A lone arginine stands at the edge of a patch of leucines and isoleucines on this target, a polyketide cyclase from an unclassified Hydrogenophaga. The site takes in that arginine's helix, nearby hydrophobic strands and a polar loop.

Target sequence: MLIEHRITISTPPGPIFQIYADVPHWRQWDPDTRAATLDGPLAAGSRGTLTPTQGNTVPMVVTFADPARGFTVESRIPLLLRMVFEHEMTPLGPSQTEVVHRVTLSGLLSSLIGPALKRQLDAGLPVTLARLKQMAETGSPD

Starting antibody Fv: VH: EVQLQQSGPELVKPGASVKISCKASGYSFTFILVNWVKQSHGKSLEWIGNIFTFFGLISYNQKFKGKATLTVDKSSTTAYMELRSLTSEDSAVYYCTRLGDNSPGMAYWGQGTTLTVSS VL: DIVMTQSHKFMSTSVGDRVSITCKASQDVKNHLAWYQQKPGQSPKLLIYSADSRYTGVPDRFTGSGSGTDFTFTISSVQAEDLAVYYCQQSSGDTQTFGGGTKLEIK

The predicted pose of the binder on its target:
């Protein structure tokens, strides 16, 4: 199961990635996240926790990060559930970036919780992307 | 070792509301998918909905939207179902369930809560 | 909603017999099917999940088979303690649904 939303942001990728890399302040652009931690930089192999605004603190691992391309985190319950959160940046021009946030769900529980998760993410991801856009664009050259 | 202990039987009047509790014991994880199931006398089982505590995700059977409200108190590992605007059609045994540790099936069931709606 | 049909509400059998209970889904549910046993005055008990997987502690005489829309639950040699109502249940759709149940009786 896959849930995907996108937005165009009027910046190059660098400023957007700086917002992503500021992990303790993710709740500023992602209202569904109350807190997040990493034991290192936003880089492949870093481990940490994610605390949603509703629900329990869960482990996460960064599986991909590139300042020009975005980052991916994974959270799982062994055998039962695997969630992959992709944050993809694609330049559209010198001051314009397409941002895609994508959630992939697999494992034995995916069919049971997928429809509810899709409803929540279809409502939440556009808001998250709009806040990310505002933060990235208002942080430009002053 | 895993137990789901439900609150006791309820005898209520039409139009009232009731809140049934389901307390989990015997395990350390708070990642649970709690289902609620209705069984009217002499009839099959009906899935009411579930709550997945990982993200606070709630799903309802459309038939029970507006009738049932599902919540969880994470600090006490207790799930709740509130039924409102009760009628005689709501008289039934209500179960809470959770999935098995390595299975998508409802492996753990509470003892059931008998609700009788009577004028 | 996906309708789950158990064609027999009652089945009579004798101890030692082989018995099969069928369940048909109105739509493809893949292998997202479970079987439950319910004895009088008790909560349902999970026997089979994912169409053909026995849950922990379930005796070998209980088996499940099928996929898609047609499913079968089999007791290879019925014992006295197997007298119960058996329900199939799908978890593929947005709303989980149960079959009407099949009551197994001894002659």
């Amino acid at each position: 199961m896959l849930i995907e939303h996108r937005i165009t942001i009027s910046t190059p990728p660098g400023p957007i990635f700086q917002i992503y890399a500021d992990v303790p302040h993710w709740r500023q652009w992602d209202p569904d996240t109350r807190a997040a931690t990493l034991d290192g930089p936003l880089a492949a192999g870093s481990r940490g926790t994610l605390t949603p605004t509703q629900g329990n603190t869960v482990p996460m691992v960064v599986t991909f990060a590139d300042p020009a391309r975005g980052f991916t985190v994974e959270s799982r319950i062994p055998l039962l559930l695997r969630m992959v959160f992709e944050h993809e940046m694609t330049p559209l021009g010198p001051s314009q970036t397409e941002v895609v946030h994508r959630v992939t769900l697999s494992g034995l529980l995916s069919s049971l919780i997928g429809p509810a998760l899709k409803r929540q993410l279809d409502a939440g991801l556009p808001v998250t992307l709009a806040r990310l856009k505002q933060m990235a664009e208002t942080g430009s050259p002053d | 070792e895993v137990q789901l202990q439900q609150s006791g039987p309820e005898l209520v009047k039409p139009g009232a509301s009731v809140k049934i509790s389901c307390k989990a014991s015997g395990y350390s994880f708070t990642f649970i998918l709690v289902n609620w199931v209705k069984q009217s006398h002499g009839k099959s089982l009906e899935w009411i909905g579930n709550i997945f505590t990982f993200f606070g995700l709630i799903s309802y059977n459309q038939k029970f939207k507006g009738k049932a409200t599902l919540t969880v108190d994470k600090s006490s590992t207790t799930a709740y179902m509130e039924l409102r605007s009760l009628t005689s059609e709501d008289s039934a045994v209500y179960y809470c369930t959770r999935l098995g540790d390595n299975s998508p099936g409802m492996a753990y069931w509470g003892q059931g809560t008998t609700l009788t709606v009577s004028s | 909603d996906i309708v789950m049909t158990q064609s027999h509400k009652f089945m009579s059998t004798s101890v030692g017999d082989r018995v099969s209970i069928t369940c048909k889904a109105s739509q493809d549910v893949k292998n997202h099917l479970a079987w439950y046993q319910q004895k009088p005055g008790q909560s349902p008990k999970l026997l089979i999940y994912s169409a053909d997987s026995r849950y922990t502690g379930v005796p070998d005489r209980f088996t499940g088979s099928g996929s898609g829309t047609d499913f079968t639950f089999t007791i290879s040699s019925v014992q006295a303690e197997d007298l119960a109502v058996y329900y199939c249940q799908q978890s593929s759709g947005d709303t989980q649904t149960f079959g009407g149940g099949t009551k197994l009786e001894i002659k």

All structures and binding outcomes here are computed, and none comes from an experiment. Binder residues are labelled VH or VL, unlabelled residues are the target's, and numbering is sequential along each chain.

Initially, VH Phe52, Phe54, Phe55 and Leu57 in CDR-H2 make much of the contact, and VL touches the helix at Ser111 and Pro115. Each candidate is built on and compared with the reference, the best design so far.

The first candidate combines VH V34I, VH G56N and VL D94E. VH Val34 has no lasting contact, VH Gly56 grazes Gln54 and Gly55, and VL Asp94 rests on Pro115. The set is predicted to strengthen binding and becomes the reference. VH Asn56 now lies against Gln54, while VL Glu94 keeps Pro115 and forms a salt bridge with Arg119. Glutamate's extra reach plausibly helps, though no swap is tested alone.

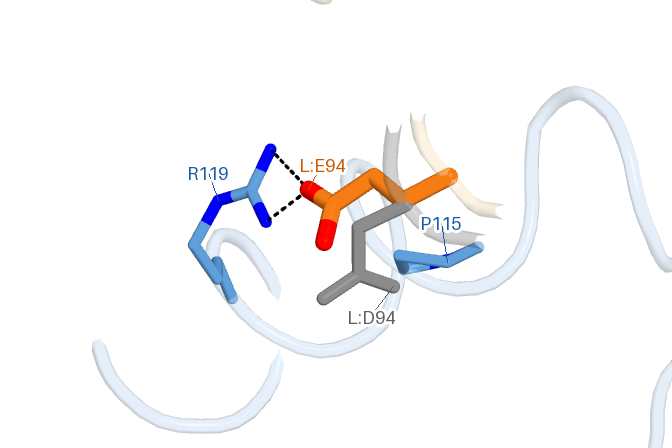
VL D94E beside Pro115 and Arg119, with the old side chain gray, the new one orange and target residues blue. Here and below, any dashes link polar atoms that lie close in one sampled model; the text follows the consensus of the predictions, so the two can differ.

VL S92G removes a side chain that brushes Ser111. Predicted binding is about the same, so the reference stays. The glycine has no lasting contact, and small gains elsewhere accompany a loss at Gln54. The serine side chain probably contributes little.

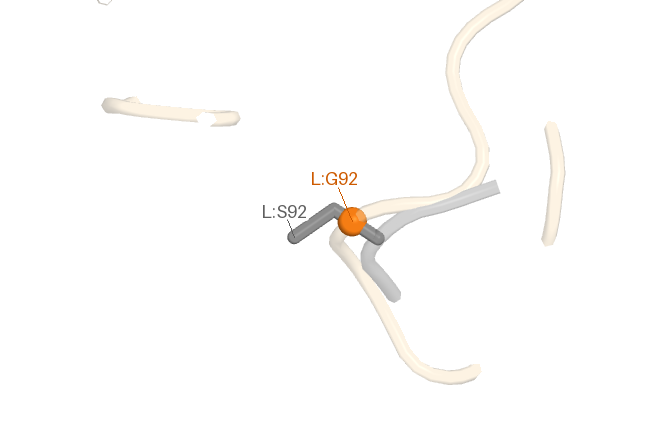
VL S92G, with no target residue close enough to draw.

VH L57I reshapes a leucine lying against Ala116, Leu117 and Gln120. The predicted effect is negative, and the leucine stays. Isoleucine holds the first two but loses Gln120, suggesting that branching nearer the backbone fits this helix less well.

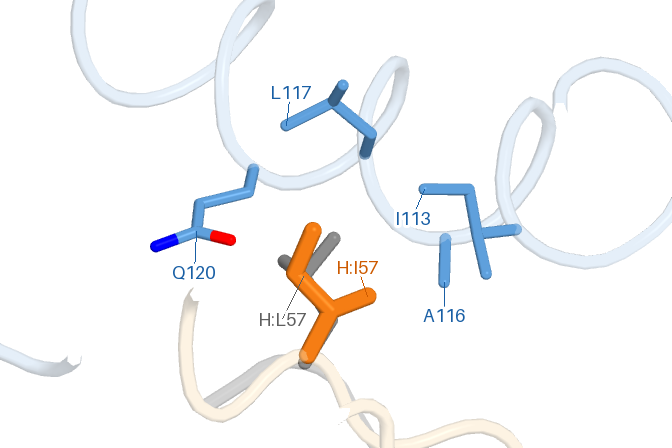
VH L57I with Ile113, Ala116, Leu117 and Gln120.

VH F54Q replaces a residue whose ring touches Val58, Ile77 and Met83 and whose backbone pairs with Asn56. This swap is predicted to strengthen binding and is carried forward. Glutamine lies along Gly55 and Asn56, hydrogen-bonding to the latter's backbone. VH Phe55 gains a backbone bond to Gln54, although VH Asn56 loses its contact there. Closer engagement of the polar loop may repay the lost hydrophobic packing.

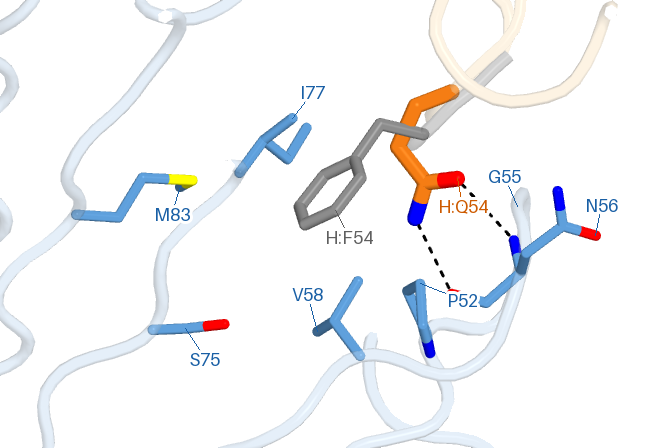
VH F54Q with Gly55, Asn56, Val58, Ile77 and Met83.

VH I58T alters a residue that only skims Ala116 and Arg119. The predicted effect is neutral, leaving the reference as it is. Threonine skims the same pair, so this side chain seems to matter little, though two contacts with the polar loop lapse.

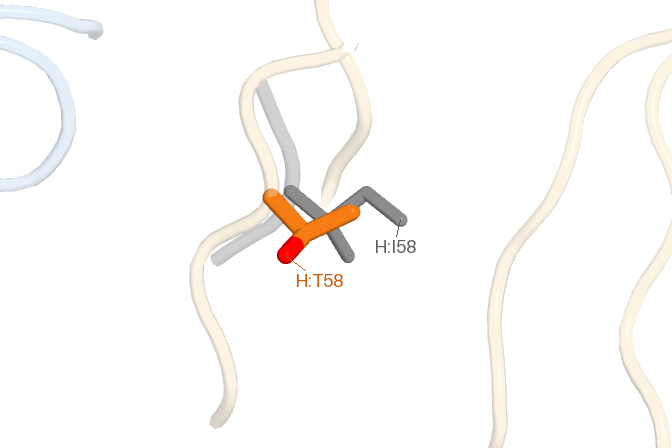
VH I58T, with no target residue within drawing range.

VH F55R exchanges a phenylalanine that contacts Pro52 and Met83 and pairs backbones with Gln54. The predicted effect is positive, making this the reference. Arginine gives up Met83, keeps the other two and adds a hydrogen bond from its backbone to Gln120. The backbone of VH Ile58 also bonds to Arg119, so the benefit may come from better anchoring of CDR-H2 to the helix.

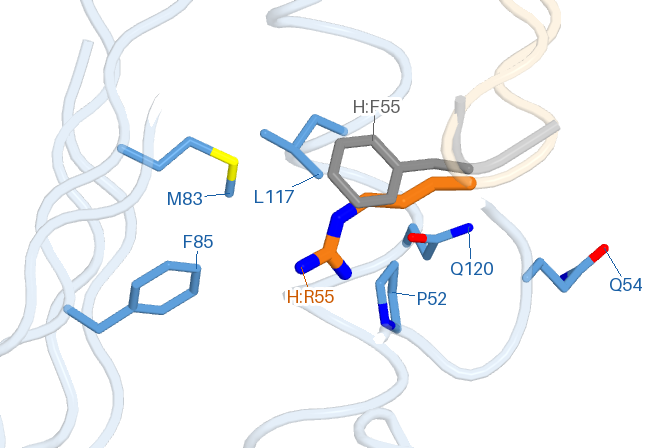
VH F55R with Pro52, Gln54, Met83 and Gln120.

VH Q54S shortens the glutamine lying along Gly55 and Asn56. It is predicted to weaken binding greatly and is dropped. Serine only grazes those two and Val58, and the hydrogen bond is gone. Polarity alone seems insufficient without the length to reach the target.

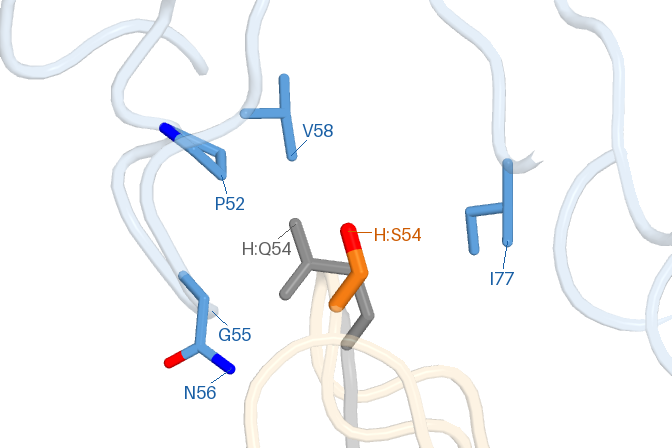
VH Q54S with Gly55, Asn56 and Val58.

Next come VH N50R, VL S92D and VL E94S. VH Asn50 brushes Leu112, VL Ser92 has no stable contact, and VL Glu94 holds Pro115 and Arg119. Together they are predicted to weaken binding, so the reference stands. The antibody takes a different pose, with VH Arg50 salt-bridged to Asp22 and against His25, while neither new VL residue engages. Losing the Arg119 bridge while gaining a competing one may explain the move.

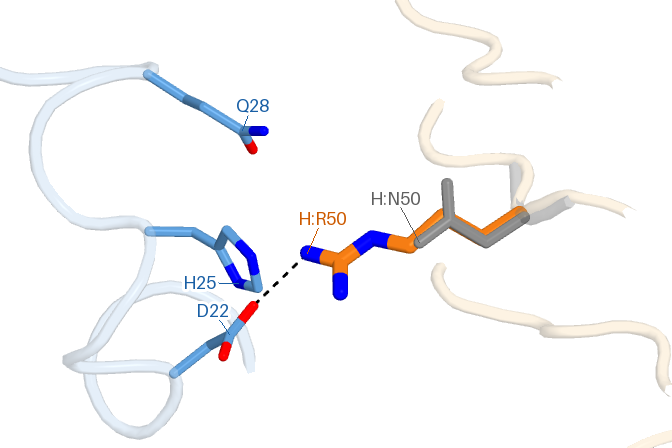
VH N50R with Asp22, His25 and Gln28, the old binder overlaid on the candidate's pose.

Another candidate joins VH F52L, VH N56G and VL Q96G. VH Phe52 sits among Ile77, Leu109 and Ile113, VH Asn56 touches Gln54, and VL Gln96 skims Leu112. The predicted effect is strongly negative, and none is kept. The model cannot place the antibody reliably, leaving no contacts to read. Losing the ring from a hydrophobic cluster is one possible cause.

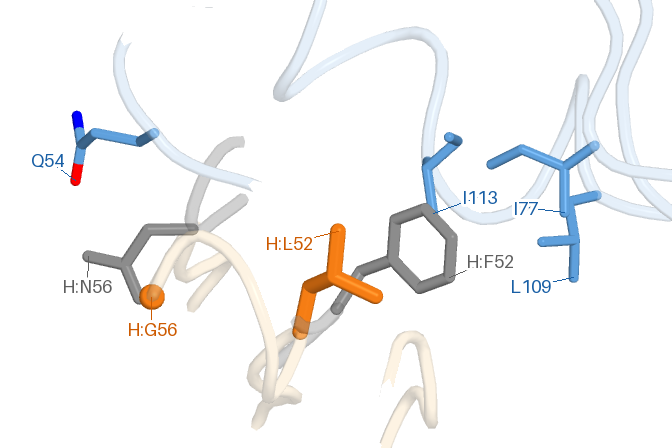
VH F52L and N56G overlaid on the reference pose, with Gln54, Ile77, Leu109 and Ile113.

VH F31V, L57F and N102Q arrive together. VH Phe31 contacts Asn56, Val58 and Ile77; VH Leu57 meets Ile113, Ala116, Leu117 and Gln120; VH Asn102 grazes Leu79 and Leu108. Binding is predicted to weaken sharply, and the reference holds. No dependable pose emerges. A ring at VH 57 might crowd the helix, but the swaps cannot be separated.

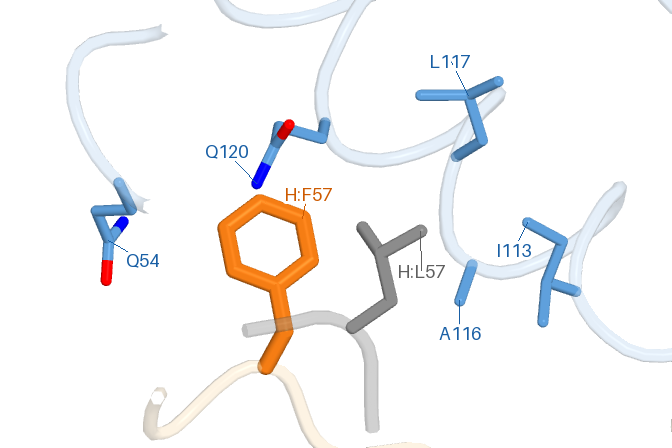
VH L57F overlaid on the reference pose, with Ile113, Ala116, Leu117 and Gln120.

VH L33K, L57I and L99I change three leucines. VH Leu33 touches Leu112 and Ile113, VH Leu57 has its four helix partners, and VH Leu99 touches Leu112. This set is discarded for a large negative predicted effect. The placement is again uncertain. VH L57I is already unfavorable alone, and a lysine charge against hydrophobic residues probably adds to the cost.

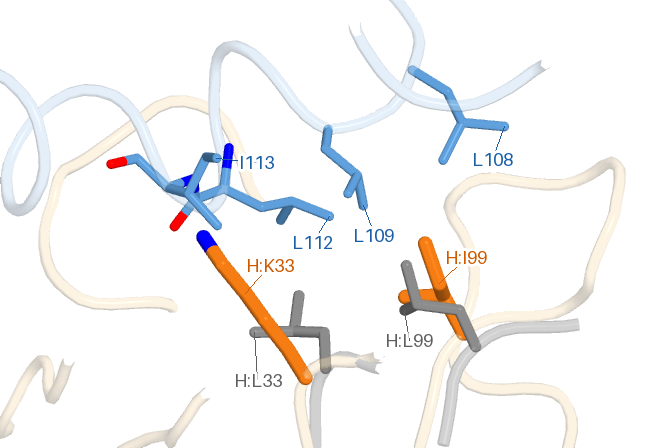
VH L33K and L99I overlaid on the reference pose, with Leu108, Leu109, Leu112 and Ile113.

The next candidate carries VH Q54F, I58T and S103G. VH Gln54 lies along Gly55 and Asn56, the VH Ile58 backbone bonds to Arg119, and VH Ser103 brushes Leu108. The combination is predicted to strengthen binding and takes over as the reference. VH Phe54 nestles among Pro52, Val58, Met83 and Phe85, while the other two positions keep their contacts. VH Thr53 pairs backbones with Asn56, VH Phe52 reaches Leu81, and VH Arg55 adds a hydrogen bond to Gln120.

Why would phenylalanine suit a position where glutamine earlier beats it? Perhaps replacing VH Phe55 frees room near Pro52 and Met83 for the neighboring ring, though the accompanying swaps may also contribute.

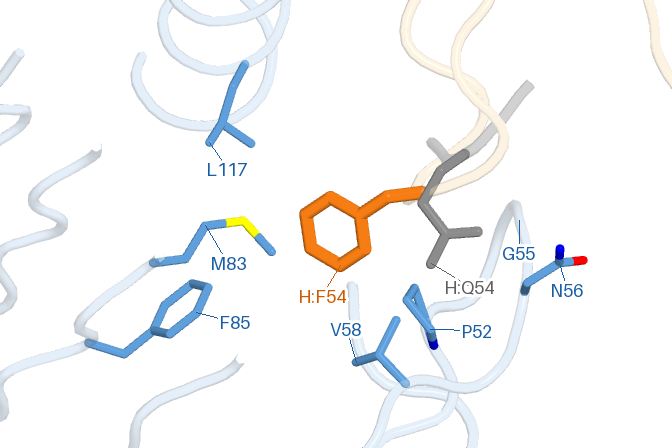
VH Q54F with Pro52, Val58, Met83 and Phe85.

VH L57M, VH L99V and VL E94D follow. VH Leu57 lies on the helix, VH Leu99 now touches Leu109, and VL Glu94 holds Pro115 and Arg119. The predicted effect is heavily negative, so the reference is unchanged. Both VH replacements keep their partners, but VL Asp94 loses the salt bridge and scarcely reaches Pro115. Packing elsewhere on Leu109 and Leu112 also lapses. The shorter acid is a plausible, unproven culprit.

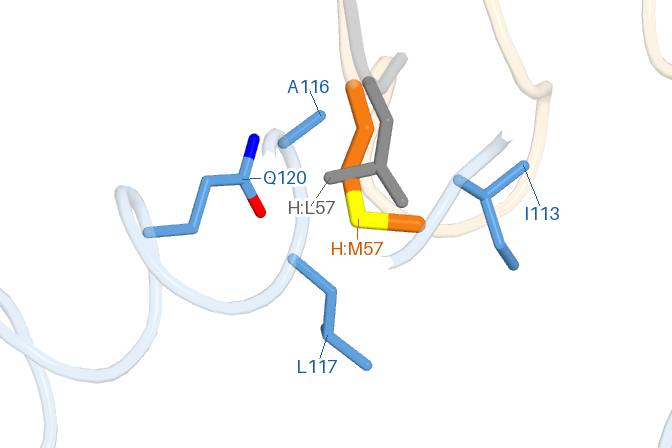
VH L57M with Ile113, Ala116, Leu117 and Gln120.

VH T30G, F31V and L99V all shrink side chains. The VH Thr30 backbone bonds to Asn56, VH Phe31 covers Val58 and Ile77, and VH Leu99 touches Leu109. With a positive predicted effect, this becomes the reference. VH Gly30 keeps the bond, VH Val31 keeps only Ile77, and VH Val99 has no lasting contact. VH Pro104 gains Leu112 as VH Phe52 loses Leu109. These contacts do not explain the improvement.

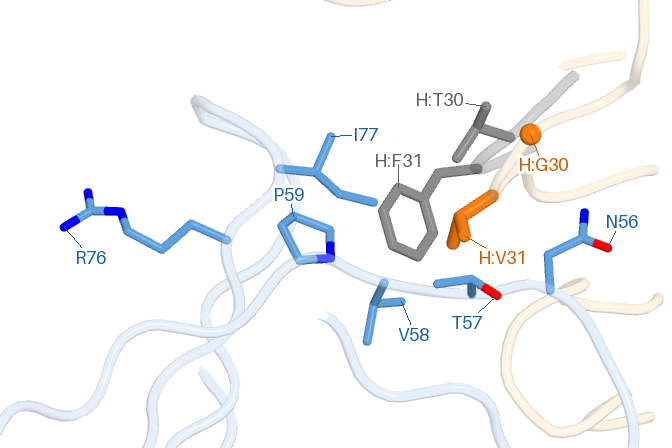
VH F31V and T30G with Asn56, Val58 and Ile77.

VH F54M is tried with VH S59V and VL S91I. VH Phe54 contacts Pro52, Val58, Met83 and Phe85, while both serines merely skim the helix. The swaps are predicted to weaken binding considerably and are not kept. Methionine bonds to Asn56 through its backbone but retains only Val58 of those four, and the other replacements remain peripheral. A flexible chain may fill this hollow less well than a ring.

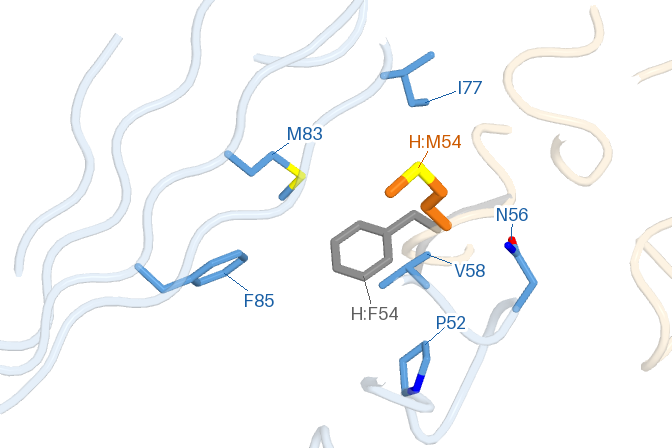
VH F54M with Pro52, Val58, Met83 and Phe85.

VH L33Y, VH G100Y and VL G93I all add bulk. VH Leu33 rests on Ile113, VH Gly100 grazes Leu80, and VL Gly93 brushes Ser111 and Leu112. Predicted binding weakens greatly, and the reference remains. The pose shifts, no new residue makes a stable contact, and neighbors lose their hold on Ser111, Leu112 and Ile113. Crowding against the helix is a likely reason.

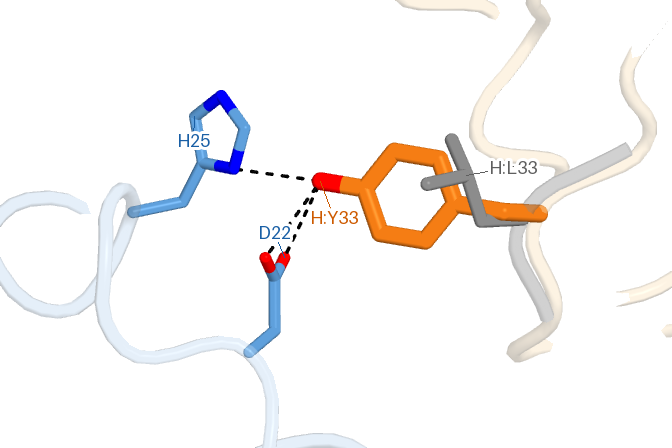
VH L33Y with Asp22 and His25, the old binder overlaid on the candidate's pose.

The best design overall carries VH T30G, F31V, V34I, F55R, G56N, I58T, L99V and S103G, plus VL D94E. It is predicted to bind far better than the start, with a confidently modelled interface.

Final sequence: VH: EVQLQQSGPELVKPGASVKISCKASGYSFGVILINWVKQSHGKSLEWIGNIFTFRNLTSYNQKFKGKATLTVDKSSTTAYMELRSLTSEDSAVYYCTRVGDNGPGMAYWGQGTTLTVSS VL: DIVMTQSHKFMSTSVGDRVSITCKASQDVKNHLAWYQQKPGQSPKLLIYSADSRYTGVPDRFTGSGSGTDFTFTISSVQAEDLAVYYCQQSSGETQTFGGGTKLEIK

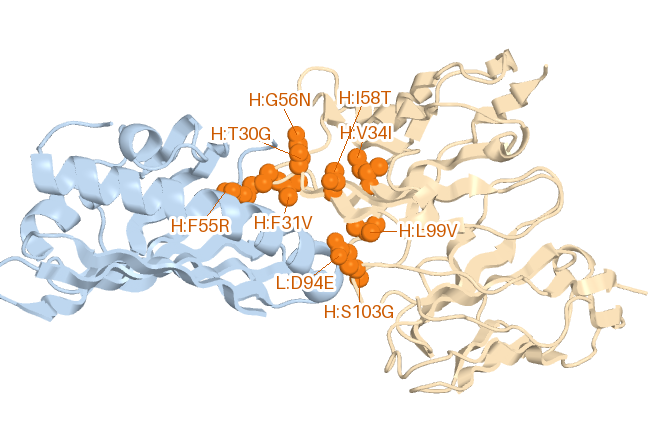
The final complex, with the target pale blue, the binder pale orange and side chains that differ from the start as orange spheres.

For this target, the predictions favor a hydrophobic center supplied mainly by CDR-H2. VH Phe52 covers Leu81 and Ile113, and VH Leu57 fits the helix from Ile113 to Gln120, with VH Leu33 also on Ile113. VH 54 needs a substantial side chain: glutamine can engage the polar loop, while phenylalanine beside VH Arg55 reaches Pro52, Val58, Met83 and Phe85.

Around that center, they favor long charged residues. VL Glu94 reaches Arg119, and VH Arg55 bonds to Gln120 and, in the final model, forms a salt bridge with Asp32. VH 30 and 58 bond through their backbones and tolerate the smaller side chains tried.

The clearest things to avoid are serine at VH 54 and isoleucine at VH 57. Combined swaps also argue, less directly, against shortening VL Glu94, removing the VH Phe52 ring, or putting charge or bulk against Leu112 and Ile113.